# A nanobody meets a Paenibacillus PRD domain-containing protein

The target is a PRD domain-containing protein from Paenibacillus, possibly just one domain of it.

Target sequence: MTAKITLLNDTIAMLRQHIDRGTSIAMEDGTMDELVQEAVALVESYRLAASRKVTVLGCYMLIRHAVRKHRDLALLDNEALTRSILEGDYLYGMLYRLASGRKELMLMQHLTPFYKKLQLALLEGQHPRQLMAELNEMLRLYLNKQCA

Starting nanobody: AVQLQASGGGFVQPGGSLRLSCAASGFTSDIYGMGWFRQAPGKEREFVSAIILEFGITYYADSVKGRFTISRDNSKNTVYLQMNSLRAEDTATYYCAARVDSDYDSDDEEGYDYWGQGTQVTVSS

The predicted pose of the binder on its target:
């Protein structure tokens, strides 16, 4: 727990540096979320440079936050709904920028179709937790391929 | 192996400023973070500041927040500690250190794999 929370803390700090002050985005650390804990443990278990672990986990956390923003749409008035959609799209743009400057372009090749699947599933009423579990499995398959 | 060379220490009056430098050489491509620790005679070594090199994330001990600034020159693998508003309590040997993984908090000296010899900072009243 302690060593794994250190990686998550560094990752959240990195993400918070890039968030514009004009958004209502608050990057929660997710330390009590079992799927986040699983993803952190997964990334830690592979032989990657530490800075690459931060990048990969950062991409994961951005997708998680974007999915959570889109989940709440039905409960908002029109102005709040519009803001929530724009913030979710902003977070996905951050994902692209984070991944594009590094060896993680292959990760984006996997994440883009998965994100489209996630958005369709949310529109059909599928629960976000099931989608996040699928993201964890996609991450596992990706890391096995990259570290094999 | 990584070698660390710290420099920039010296004598300064209270309220003065110093800038410390730490240059890393050797197999530096795997360095995740660098930091500064200090030790006054008869006391335990304590955390001062750290930076995660690729991302520029900085950490500070409460006792130096607002007075010290850590920064880096990534192309040279050098970090700097700008120390302003110095006090007698800042008198210590300052050690730079480097770490290759993310398994420890930045303020945990057990997480640092490489250490410099230190540079003396003396703030005399």

The site combines the target's N-terminal stretch, a helix bearing Asp10 and Met14, a loop entering a helix at Ala50 and Ser51, and Arg102. Numbering runs sequentially along each chain rather than following an antibody scheme.

All structures and binding outcomes here are computed, not measured. Each mutant is compared with its parent, the best design so far.

## Y112F

The binder's Tyr112, in CDR3, has no steady contact with the target. Where Y112F is made, predicted affinity climbs sharply, and this mutant becomes the parent. Phe112 also lacks a partner, but the nanobody shifts, bringing its Phe47 against target Ala3 and its Gly56 backbone into a hydrogen bond with Gln17. Any benefit of removing the hydroxyl seems indirect.

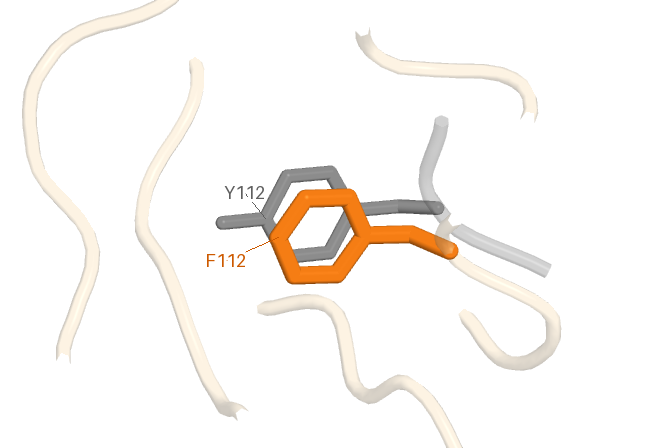
The Y112F swap, old side chain gray and new orange, with no target residue (blue in close-ups) near enough to draw. Dashes in these pictures mark polar contacts in a single prediction; only those that persist from model to model count as bonds in the text.

## Y32W/E54D

In CDR1, Tyr32 hydrogen-bonds to target Asp10 and rests against Ala50 and Ser51; in CDR2, Glu54 forms a salt bridge with Arg102. For Y32W/E54D, the model expects binding to fall steeply. Asp54 keeps the bridge, while Trp32 adds contact with target Val54 but loses the Asp10 bond. That loss may matter, though the two swaps are not separated.

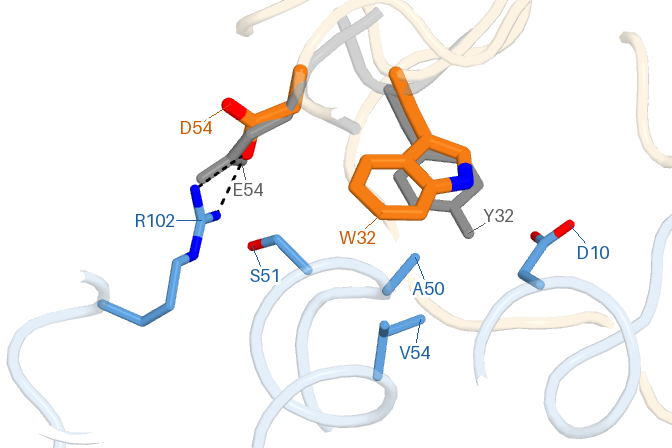
Y32W/E54D beside target Asp10, Ala50, Ser51, Val54 and Arg102.

## S106F

Ser106 in CDR3 only grazes target Glu44. The binder bearing S106F is predicted to stick far worse than the parent. Phe106 finds no lasting partner, and the pose shifts, losing contacts with target Ala3, Ile5 and Asp10. The bulky ring may disturb how the loop sits.

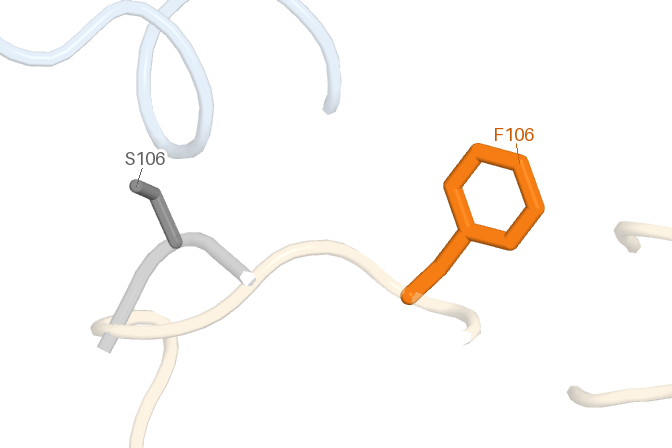
S106F, with the parent laid onto the new pose and no target residue within drawing range.

## E54D/E109N

The binder's Glu54 pairs with target Arg102, while Glu109 in CDR3 has no steady contact. Where E54D/E109N is made, modelled affinity climbs, and both swaps enter the parent. The shorter Asp54 lies against Arg102 while retaining the salt bridge, and binder Asp103 and Tyr104 gain contacts with Leu48 and Ile5, respectively. A snugger ion pair or the charge removed at 109 could be responsible.

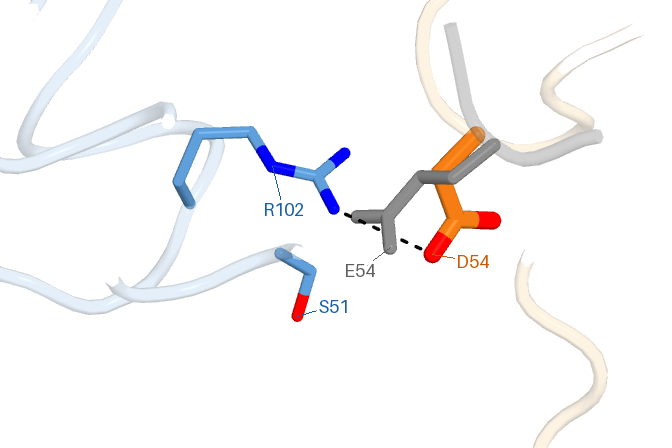
E54D beside target Ser51 and Arg102.

## Y104N

Tyr104 in CDR3 touches target Ile5, Thr6, Leu7, Ala50 and Val54 and hydrogen-bonds to Asp10. For Y104N, the model expects binding to hold, and the parent is kept. Asn104 merely brushes target Arg47. New contacts elsewhere, including binder Tyr32 with Val54 and Ile52 with Asp10, may compensate for the missing ring.

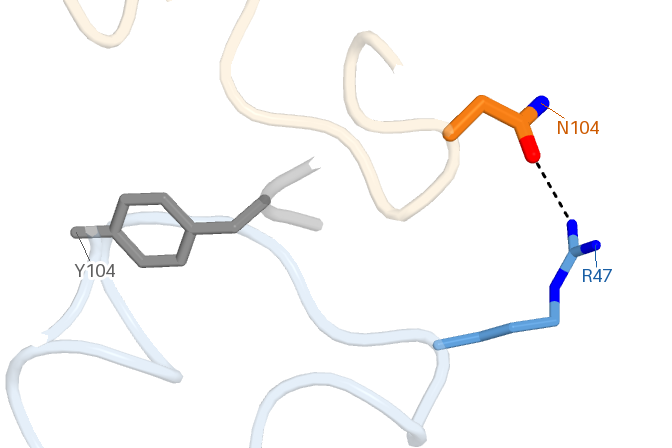
Y104N near target Arg47, with the parent laid onto the new pose.

## S106D

In the current parent, Ser106 makes no steady target contact. The binder bearing S106D is predicted to stick about as well as the parent, and the swap is not adopted. Asp106 likewise stays clear of the target, so its small, charged side chain probably faces solvent.

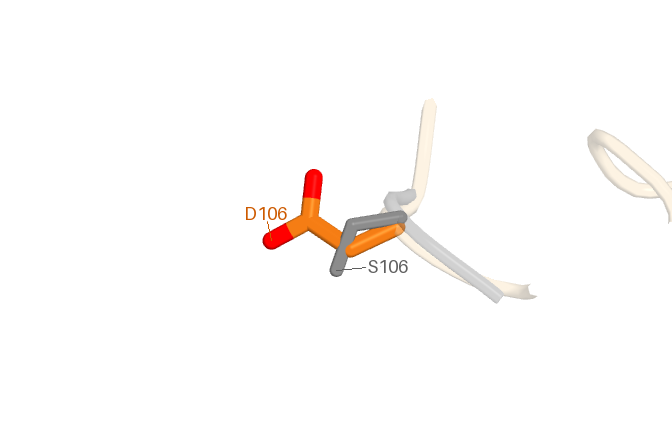
S106D, with no target residue close enough to draw.

## Y32T

The binder's Tyr32 spans target Asp10, Ala50 and Ser51. Where Y32T is made, computed affinity drops sharply. No reliable pose emerges, so the new contacts are unknown. Threonine retains a hydroxyl but is probably too short to place it where tyrosine does.

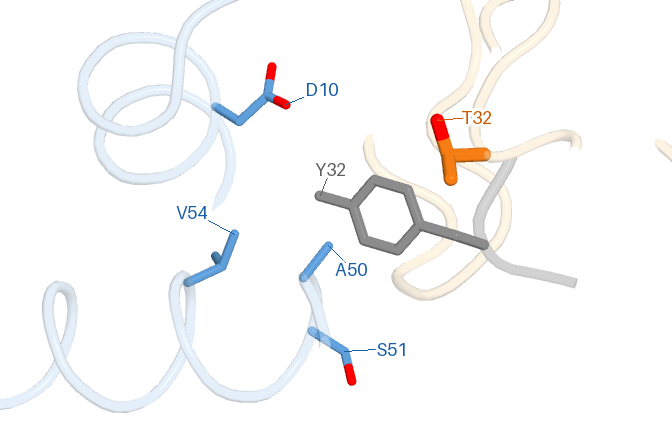
Y32T with target Asp10, Ala50, Ser51 and Val54.

## Y59Q/D103Y

Tyr59 in CDR2 touches target Ala3 and Ile5 and hydrogen-bonds to the side chain and backbone of Asp10. Asp103 in CDR3 touches Leu48 and pairs with Lys53. For Y59Q/D103Y, the model expects binding to fall a long way. In a shifted pose, Gln59 scarcely reaches Asp10, while Tyr103 bonds to it and meets Ile5, Thr6, Leu7 and Ala50. These gains apparently cannot replace the original arrangement.

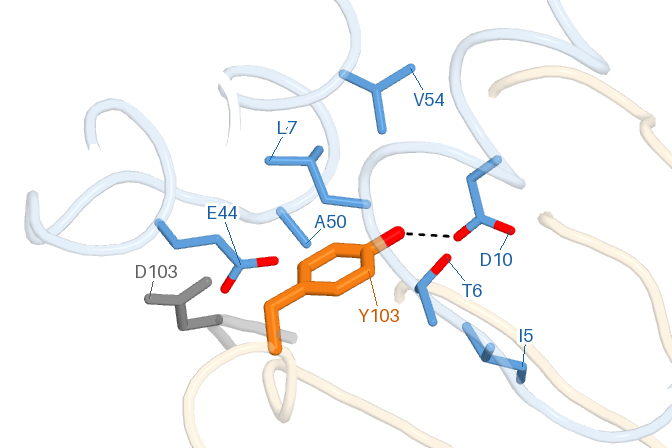
D103Y among target Ile5, Thr6, Leu7, Asp10 and Ala50, with the parent laid onto the new pose.

## Y32W/D54Q

The binder's Tyr32 bonds to target Asp10, and its Asp54 pairs with Arg102. The binder bearing Y32W/D54Q is expected to stick much worse than the parent. Its placement is uncertain. Tryptophan lacks the hydroxyl and glutamine the charge, so either swap could remove a polar anchor.

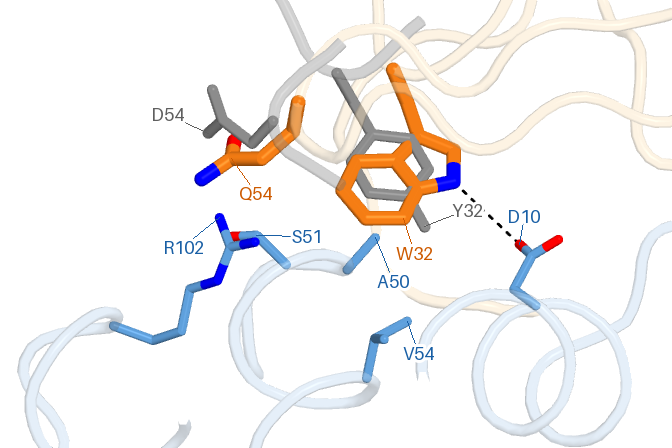
Y32W/D54Q with target Asp10, Ala50, Ser51, Val54 and Arg102.

## Y32I/F55W

Tyr32 supplies its hydrogen bond to target Asp10, while Phe55 in CDR2 nestles among Met14, Ser51, Val54 and Arg102. Where Y32I/F55W is made, predicted affinity drops steeply. Ile32 has no steady contact. Trp55 reaches target His18 and Leu98 but leaves Ser51 and Val54. Both positions thus let go of the Ser51 region, a plausible cause.

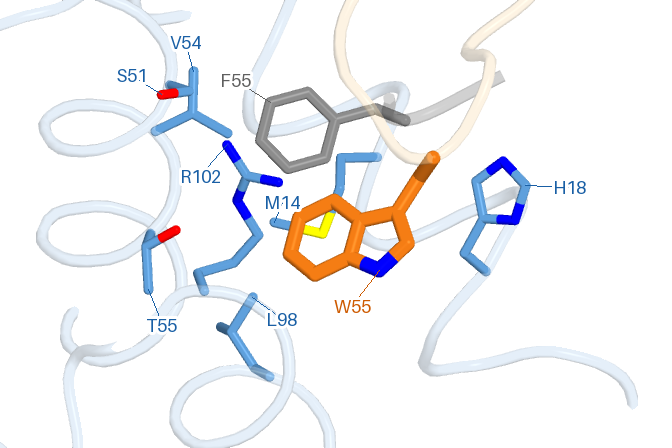
F55W among target Met14, His18, Ser51, Val54, Leu98 and Arg102.

## Y59D/Y104V

The binder's Tyr59 and Tyr104 both touch target Ile5 and hydrogen-bond to Asp10. For Y59D/Y104V, the model expects binding to fall heavily. Neither replacement holds a contact. Since position 104 tolerates asparagine, suspicion leans toward Asp59, whose charge could repel Asp10, although valine is not tested alone.

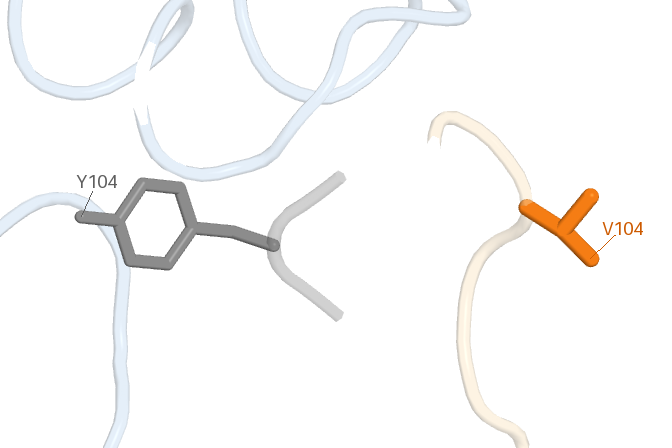
Y104V, with the parent laid onto the new pose and no target residue near enough to draw.

## D101F/Y104N

Asp101 in CDR3 hydrogen-bonds to the backbone of target Ala50 and Ser51 and to the Ser51 hydroxyl; Tyr104 covers the patch around Asp10. The binder bearing D101F/Y104N is predicted to stick far worse than the parent. It has no dependable pose. Because Y104N alone is tolerated, the loss points to D101F, at least in this pairing: a phenyl ring cannot reproduce the carboxylate's hydrogen bonds.

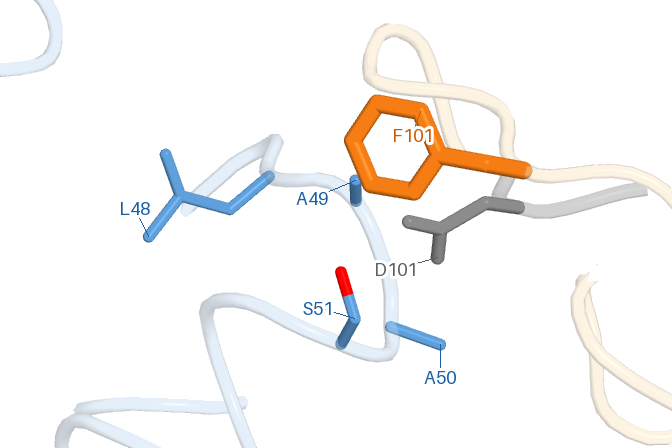
D101F beside target Leu48, Ala49, Ala50 and Ser51, with the mutant laid onto the parent's pose.

## I52F

Ile52 in CDR2 lightly touches target Ile5 and Asp10. Where I52F is made, modelled affinity declines sharply. Phe52 presses against Ile5, but binder Tyr104 loses its contact there, and Tyr32 loses its bond to Asp10. The larger side chain seems to crowd its neighbours.

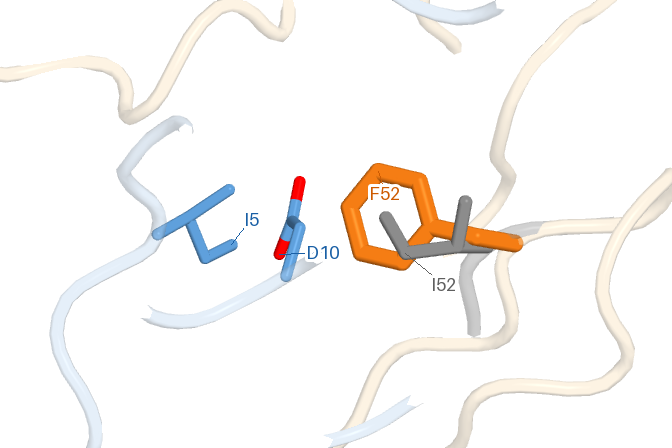
I52F beside target Ile5 and Asp10.

## Y32L/D103Q

The binder's Tyr32 bonds to target Asp10, and its Asp103 forms a salt bridge with Lys53. For Y32L/D103Q, the model expects binding to fall greatly. No trustworthy pose is found. Leucine's side chain cannot donate the hydrogen bond and glutamine cannot form the ion pair, so both may contribute.

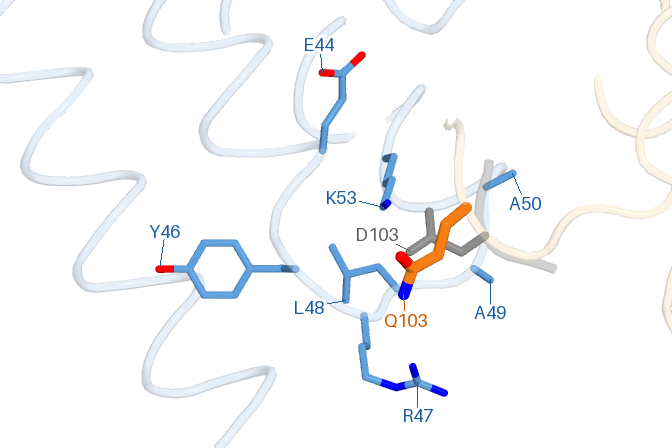
D103Q near target Glu44, Arg47, Leu48, Ala50 and Lys53.

## E110G

Glu110 in CDR3 lies against target Ala3 and hydrogen-bonds to its backbone. The binder bearing E110G is expected to stick about as well as the parent, which stays unchanged. Gly110 only skims target Thr2. A bond to a possibly flexible chain end may be worth little.

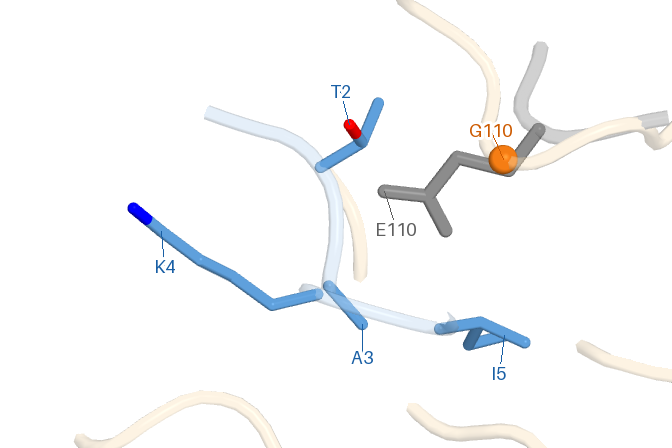
E110G beside target Thr2, Ala3, Lys4 and Ile5.

## The resulting design and what the target favors

The best design overall carries E54D/E109N/Y112F and is predicted to bind far better than the starting nanobody, with moderate confidence in the modelled interface.

Final sequence: AVQLQASGGGFVQPGGSLRLSCAASGFTSDIYGMGWFRQAPGKEREFVSAIILDFGITYYADSVKGRFTISRDNSKNTVYLQMNSLRAEDTATYYCAARVDSDYDSDDNEGFDYWGQGTQVTVSS

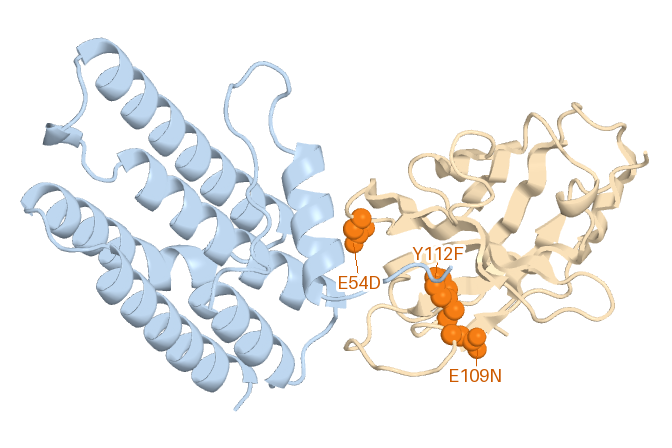
The final complex, target pale blue and binder pale orange, with side chains that differ from the start as orange spheres.

The predictions favor tyrosines at binder positions 32 and 59, whose hydroxyls can serve target Asp10 while their rings cover neighbouring surface. Every mutant replacing either fares far worse, though only Y32T does so alone. Binder Phe55 and Ile57 provide nonpolar cover for target Met14. Phenylalanine is preferred to tyrosine at 112, and in the final complex it touches target Ile5.

Around this core, the favored design uses short acidic side chains: Asp54 for target Arg102, Asp101 for the Ala50 and Ser51 backbone, and Asp103 for Lys53. The support for each comes from paired swaps. There is more freedom at binder positions 104 and 110, where Y104N and E110G surrender contacts at little predicted cost.

The predictions argue against phenylalanine at binder positions 52 and 106, and probably at 101. Above all, they favor preserving the hydrogen bonds from Tyr32 and Tyr59 to target Asp10 over adding aromatic bulk.